A binder for this site on bacterial cyclic pyranopterin monophosphate synthase faces a mixed chemical problem. One helix exposes aromatic and aliphatic side chains, while charged residues and loops with open backbone groups lie close around it. The binder has to cover the oily patch without stranding its polar neighbours away from water.

Target sequence: MIDVGAKKDTKRMAKARAFIKLNTQIIALIRGNKIPKGNVLEAARFAGILAAKNTAGIIPLCHNLPLNYVGVEFKIKENGVLIESEARCTGKTGVEMEALVACTVAALTIYDMCKMFAQDLEITGACLAEKRGGKSGIYRKKG

Starting minibinder, 65 residues in three helices: QPKLADLNKRQMKLIQEVFQLALDNHDSLSDEQMSEIFKDLIDMLYNGASEEEIEELRKKVEKLA

Predicted starting complex, target first:
Amino acid sequence: MIDVGAKKDTKRMAKARAFIKLNTQIIALIRGNKIPKGNVLEAARFAGILAAKNTAGIIPLCHNLPLNYVGVEFKIKENGVLIESEARCTGKTGVEMEALVACTVAALTIYDMCKMFAQDLEITGACLAEKRGGKSGIYRKKG
Amino acid sequence: QPKLADLNKRQMKLIQEVFQLALDNHDSLSDEQMSEIFKDLIDMLYNGASEEEIEELRKKVEKLA
């Protein structure tokens, strides 16, 4: 854990993403609202936000942060769901772990609710997409 | 906006329990009822909720199920 007590509070933002690979049957069920309809993605949104608020309880080196905003959004693709998260705070440390926790736990929630339909679900591509704030400026992942 | 100071560990646990209760009873709830319950839970994460408010939502879910 790094001592950040001397740092100045600044506005901080991070975006993360992950992808859950799902077969065409499951995608059709999600699009048709047939796996507790819309509830899979709404449940995943809830779980992601809850997990982001509890990141310090999950990731031992993270500080407890006063999050101003956590959002989780979904894009349904032919072979899975793209999960995009954003976290914001005003504070002394970045929020990249909160964003990563949000999207990965959302992905795990989709996995859990869909696993009755397939054995070969896969979560891939969990990464930081963007961060802003602090002294290091802006980061954006290429691609 | 989320407020870390508004929800302690017990409040977070109680909210998660109501979420699980709704999922466990999804067959007894309409899509509209499920959506409303999830909206209320998300609002509690953003704006906070007392234990009494969370327990009221639990009772609502139990009544509907």
């Amino acid at each position: 854990m790094i001592d950040v007590g001397a740092k100045k509070d600044t506005k901080r933002m991070a975006k993360a993403r992950a992808f859950i690979k799902l077969n065409t049957q499951i995608i059709a069920l999600i699009r048709g609202n047939k796996i507790p309809k819309g509830n899979v993605l709404e449940a995943a949104r809830f779980a992601g936000i809850l997990a982001a608020k509890n990141t310090a309880g999950i990731i031992p080196l993270c500080h407890n942060l006063p999050l101003n905003y956590v959002g989780v959004e979904f894009k349904i693709k032919e072979n899975g769901v793209l999960i995009e998260s954003e976290a914001r705070c005003t504070g002394k440390t970045g929020v990249e772990m909160e964003a990563l926790v949000a999207c990965t736990v959302a992905a795990l929630t989709i996995y859990d609710m869909c696993k009755m339909f397939a054995q070969d679900l896969e979560i891939t591509g969990a990464c930081l997409a963007e961060k802003r704030g602090g002294k290091s400026g802006i980061y954006r992942k290429k691609g | 906006q989320p407020k870390l100071a508004d929800l302690n560990k017990r409040q977070m646990k109680l909210i998660q329990e109501v979420f699980q209760l709704a999922l466990d009873n999804h067959d007894s709830l309409s899509d509209e009822q499920m959506s409303e319950i999830f909206k209320d839970l998300i609002d509690m994460l953003y704006n906070g909720a007392s234990e009494e408010e969370i327990e009221e939502l639990r009772k609502k879910v139990e009544k509907l199920a």

All structures and effects on binding here are computed, so treat them as plausible estimates rather than measurements. Each variant is made from the best design so far and compared with it.

## Met12Asp

Met12Asp, in the binder's first helix, is expected to help and is carried forward. Methionine lies against the target's Leu50 and Lys53, whereas aspartate forms a salt bridge with that lysine. At the edge of the oily patch, pairing a charge appears to be worth more than a nonpolar contact.

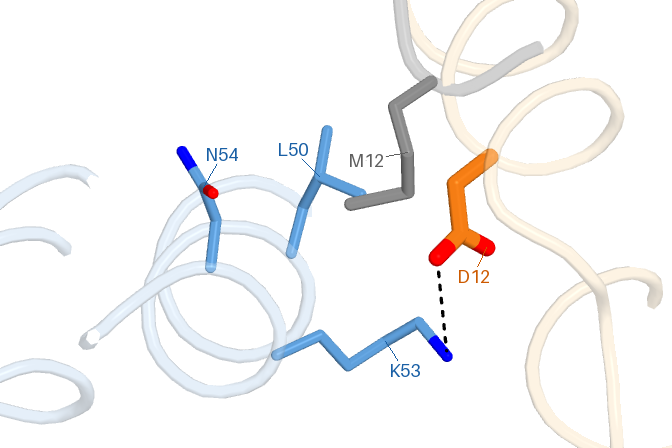
Met12Asp, with the old side chain gray, the new one orange, and target Leu50, Lys53 and Asn54 blue. The close-ups each come from a single predicted structure, whose polar contacts are dashed; the description keeps to bonds found in a majority of the models.

## Asp31Met

In the second helix, Asp31Met is expected to make little difference, so aspartate stays. Aspartate only grazes the target loop from Ile35 to Gly38. Methionine rests on target Asn33 and Gly38, but binder Ser35 loses a hydrogen bond to the target's Asn39 backbone, perhaps cancelling the gain.

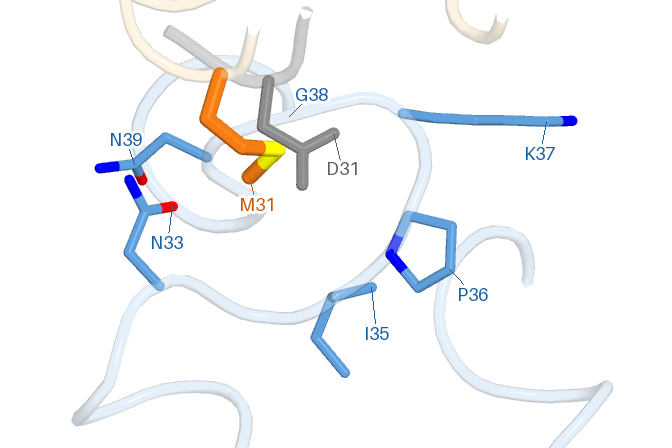
Asp31Met beside target residues Asn33 and Ile35 through Asn39.

## Ile42Gln

Ile42Gln, also in the second helix, is expected to hurt and is dropped. Isoleucine sits against target Arg45 and Phe46. The variant cannot be placed reliably, so the cost of a polar amide beside that ring is only an inference.

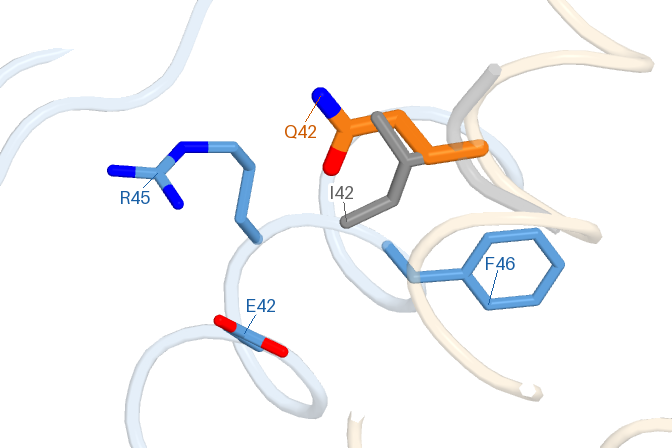
Ile42Gln with target Glu42, Arg45 and Phe46.

## Gln16Leu

The first-helix mutation Gln16Leu is expected to help, and it is kept. Both side chains touch target Leu50. Leucine probably makes better use of the same contact, since it covers a hydrocarbon surface without taking an amide out of water.

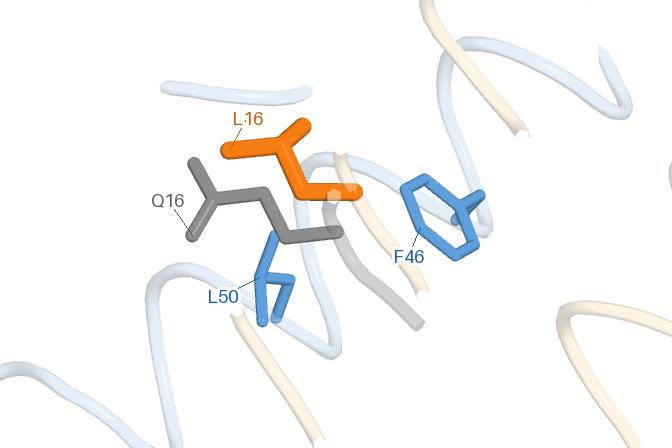
Gln16Leu near target Phe46 and Leu50.

## Leu45Phe

Leu45Phe, in the second helix, is expected to hurt badly, and leucine stays. Leucine nestles among target Phe46, Ile49 and Leu50 while its backbone hydrogen-bonds to target Lys53. No dependable arrangement emerges with phenylalanine, whose rigid ring may be too large for this space.

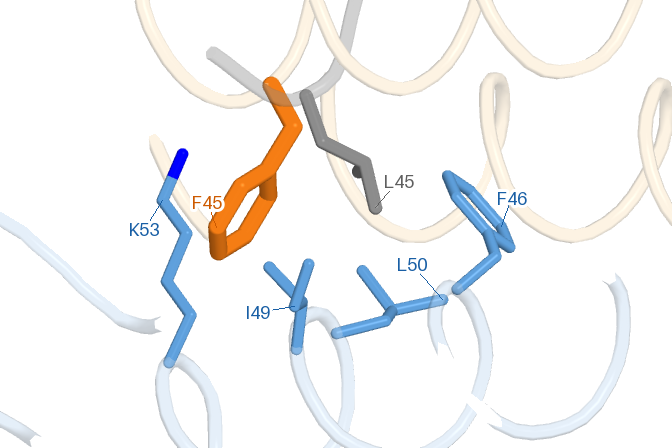
Leu45Phe with target Phe46, Ile49, Leu50 and Lys53.

## His26Ser + Asp31His + Glu53Lys

Together, His26Ser + Asp31His + Glu53Lys, one in each helix, are expected to help, and all are kept. None of the old residues holds a steady contact. Now Ser26 touches target Lys37, and His31 lies against target Asn33 and Gly38, hydrogen-bonding to the backbones of Asn33 and Ile35. The binder's new Lys53 finds no lasting partner. The histidine's bonds are an attractive explanation, but no single mutation can take the credit.

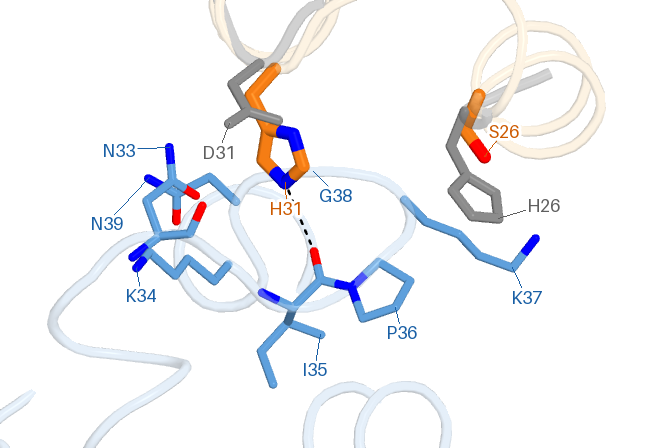
Asp31His and His26Ser with target residues Asn33 through Asn39.

## Leu41Lys

Leu41Lys is expected to hurt greatly and is set aside. This second-helix leucine helps cover target Phe46, and with lysine the modelled complex becomes uncertain. Burying a charge against the ring is the likely problem.

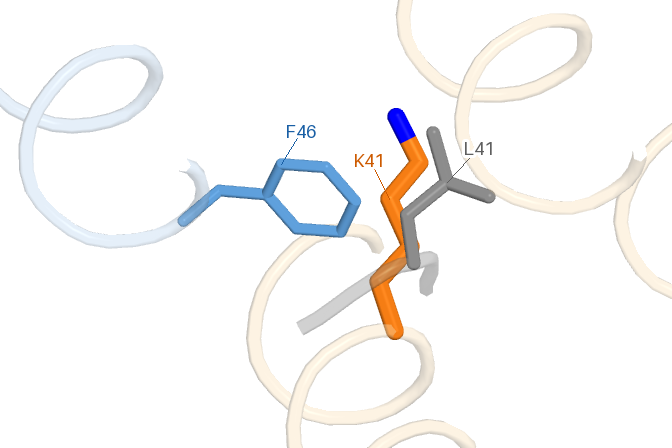
Leu41Lys next to target Phe46.

## Phe19Ile

In the first helix, Phe19Ile is expected to hurt severely, so phenylalanine remains. Its ring meets target Ala43 and Phe46. The variant yields no trustworthy placement, but a shorter, branched side chain plausibly cannot span the same surface.

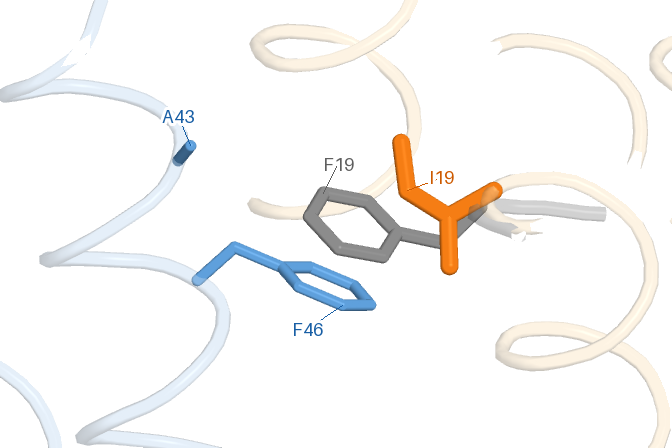
Phe19Ile with target Ala43 and Phe46.

## Ile42Ala

Ile42Ala is expected to hurt a great deal and is discarded. Alanine still touches target Phe46 but no longer reaches Arg45. Binder Tyr46 also loses its contact with target Ile49 and its hydrogen bond to the Val70 backbone, suggesting that isoleucine's bulk helps seat its neighbours.

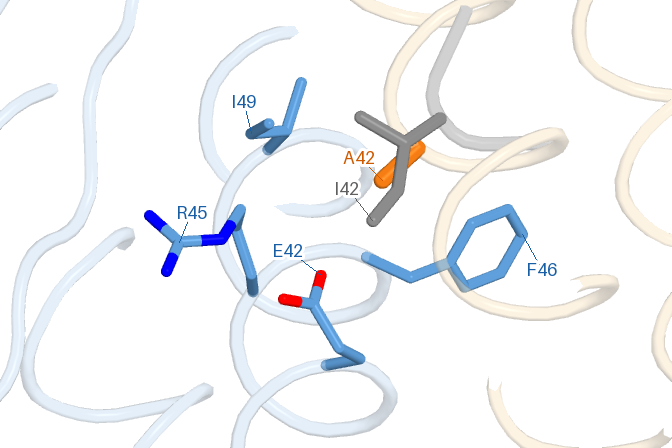
Ile42Ala among target Glu42, Arg45, Phe46 and Ile49.

## Ala5Asp

Ala5Asp, in the binder's N-terminal loop, is expected to hurt sharply and is not kept. Alanine's backbone hydrogen bond to target Lys53 gives way to a bond between aspartate and target Asn64. Binder Tyr46 shifts from target Ile49 and Val70 to Asn68, so the new bond may come at the price of poorer seating overall.

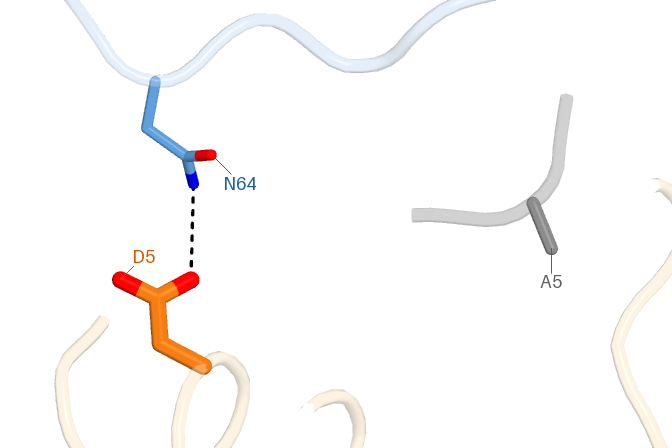
Ala5Asp and target Asn64, with the old binder laid onto the new pose.

## Leu23Met

Leu23Met, in the first helix, is expected to help greatly and joins the best design so far. Methionine keeps leucine's contact with target Lys37 and also reaches Met113, probably because its chain is longer and more flexible. Elsewhere, binder Ser35 gains a hydrogen bond to target Glu42, and binder Leu7 meets target Asn54.

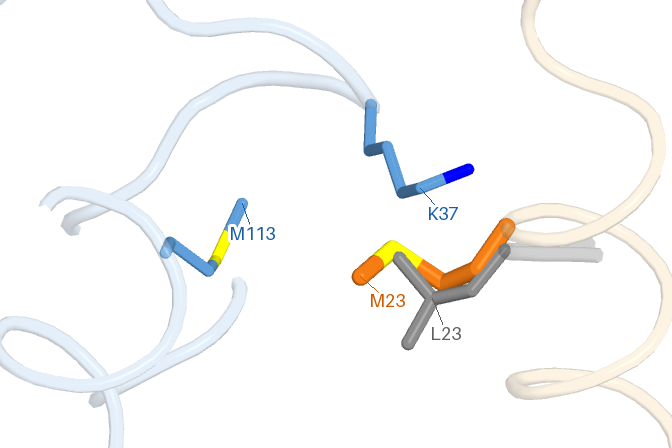
Leu23Met with target Lys37 and Met113.

## Ile42Arg

Ile42Arg is expected to hurt badly, so isoleucine stays. Arginine trades the contact with target Phe46 for a salt bridge to target Glu42, which brings its charge close to target Arg45. Taken with glutamine and alanine, this suggests that the position needs nonpolar bulk more than a charge partner.

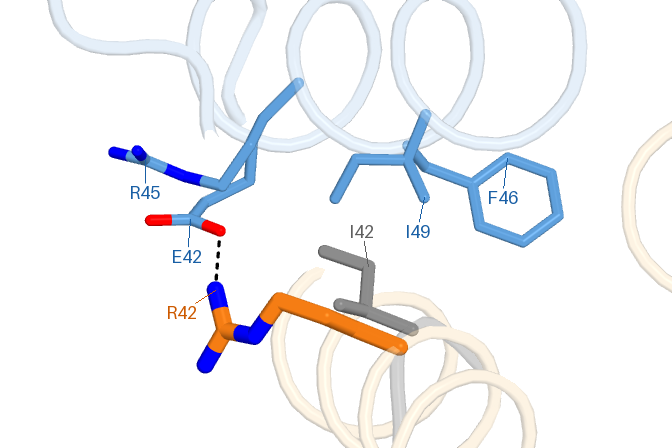
Ile42Arg beside target Glu42, Arg45, Phe46 and Ile49.

## Ser35Lys

The second-helix mutation Ser35Lys is expected to hurt and is dropped. Serine hydrogen-bonds to target Glu42, whereas lysine makes no steady contact despite its opposite charge. The short hydroxyl side chain seems better placed for this carboxylate.

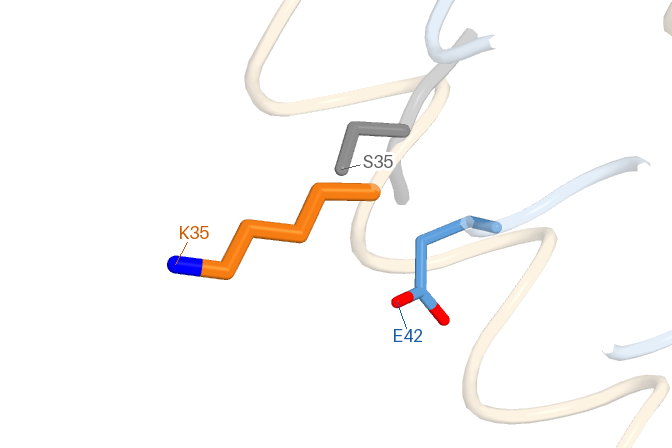
Ser35Lys and target Glu42.

## Tyr46Phe

Tyr46Phe, in the second helix, is expected to hurt, and tyrosine is retained. Without its hydroxyl, the ring leaves target Ile49 for Tyr69. The hydroxyl may help orient the ring, although tyrosine's earlier hydrogen bond to target Val70 is absent from the best design so far, so the contacts explain this only partly.

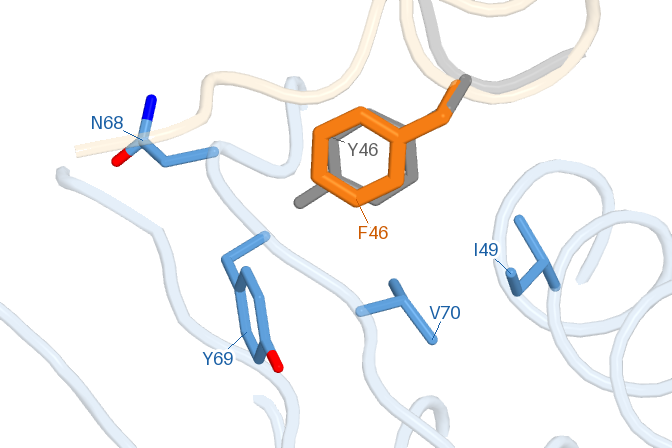
Tyr46Phe with target Ile49, Asn68, Tyr69 and Val70.

## Phe19Leu

Phe19Leu is expected to hurt severely and is discarded. Leucine touches target Phe46 but misses Ala43, and binder His31 loses its bonds to the target backbone. As with isoleucine, being nonpolar seems insufficient without the ring's size and flat shape.

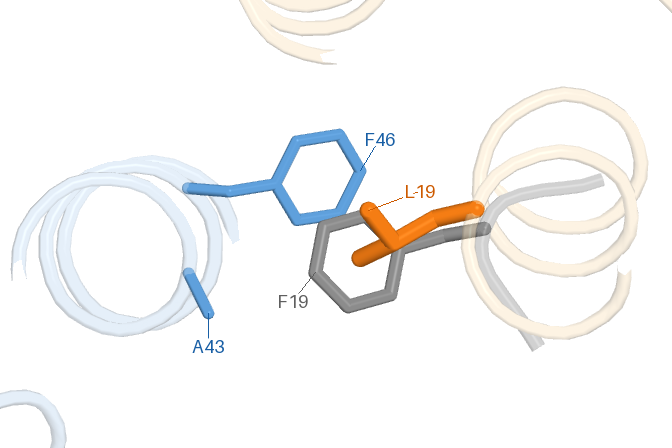
Phe19Leu near target Ala43 and Phe46.

## Ile15Tyr

In the first helix, Ile15Tyr is expected to hurt greatly, so isoleucine remains. Both residues lie against target Phe46, and the contacts offer no clear explanation. A larger ring may crowd the other binder side chains gathered there.

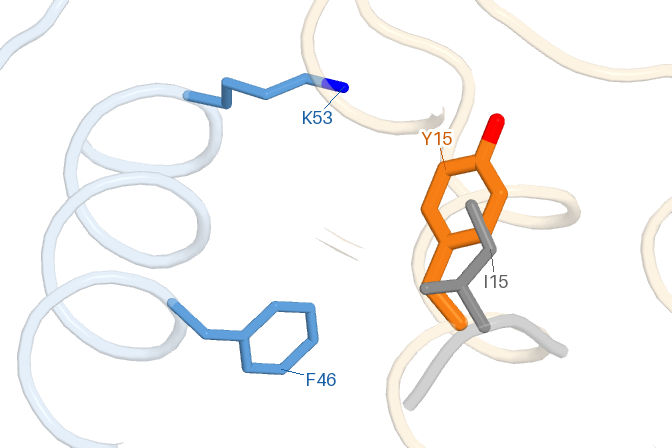
Ile15Tyr with target Phe46 and Lys53.

## Leu7His

Leu7His, in the N-terminal loop, is expected to hurt and is set aside. Leucine rests on target Lys53 and Asn54, while histidine only brushes Lys53 and Asn64. Binder Ala5 also loses its backbone bond to that lysine, so leucine probably helps hold the loop in place.

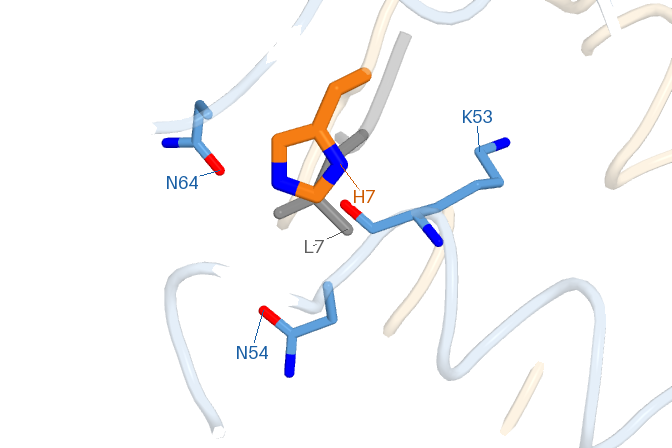
Leu7His beside target Lys53, Asn54 and Asn64.

## Leu45Val

Leu45Val is expected to help and is carried forward. Valine no longer presses against target Lys53 but keeps the backbone bond to it, along with contacts to target Phe46, Ile49 and Leu50. Binder Asp12 and Ile42 regain contact with target Leu50 and Arg45, respectively. A smaller side chain may let the helices settle closer, which also fits the result for phenylalanine.

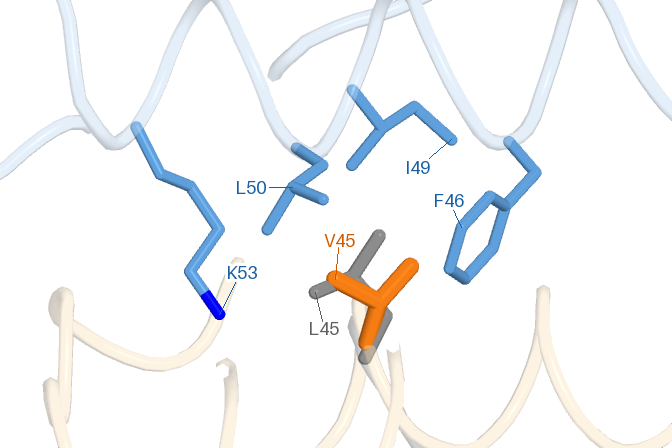
Leu45Val among target Phe46, Ile49, Leu50 and Lys53.

## Asp6Met

The loop mutation Asp6Met is expected to hurt sharply, and aspartate stays. Aspartate only skims target Lys53 and Pro66, and methionine has no steady partner. The effect may be indirect, since binder Lys3 loses contact with target Asn68, and binder Leu7 with target Lys53 and Asn54.

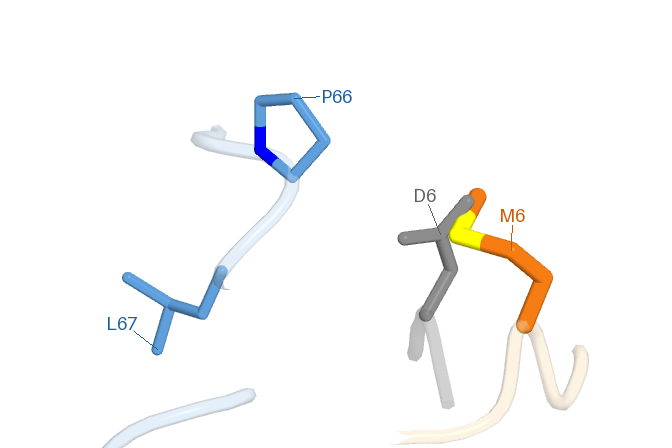
Asp6Met with target Pro66 and Leu67.

## What the predictions favor

The best design overall carries Met12Asp + Gln16Leu + Leu23Met + His26Ser + Asp31His + Leu45Val + Glu53Lys. Its interface is modelled with confidence, and it is predicted to bind far better than the start.

Final sequence: QPKLADLNKRQDKLILEVFQLAMDNSDSLSHEQMSEIFKDLIDMVYNGASEEKIEELRKKVEKLA

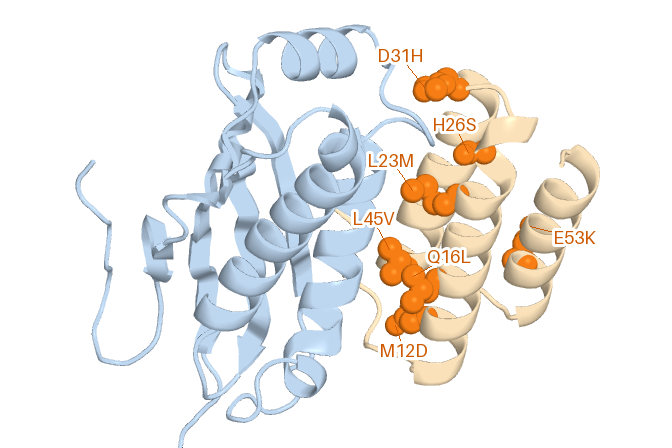
The whole final complex, with the target pale blue, the binder pale orange, and side chains that differ from the start as orange spheres.

The predictions favor a closely fitted nonpolar cover for target Ala43, Phe46, Ile49 and Leu50. On the binder, that means an aromatic ring at position 19, medium aliphatic side chains at 15, 16, 41 and 42, a compact valine at 45 and tyrosine at 46. Methionine at 23 extends the cover to target Met113.

Around the rim, they favor well-placed polar groups: binder Asp12 for target Lys53, binder Ser35 for target Glu42 and, less certainly, binder His31 for the target's loop backbone. The binder's N-terminal loop fares best with Ala5, Asp6 and Leu7 intact.

The changes to avoid are charged or polar side chains against target Phe46, large rings at binder positions 15 and 45, and smaller side chains at 19 and 42. In these models, a new salt bridge or hydrogen bond does not repay the loss of central packing.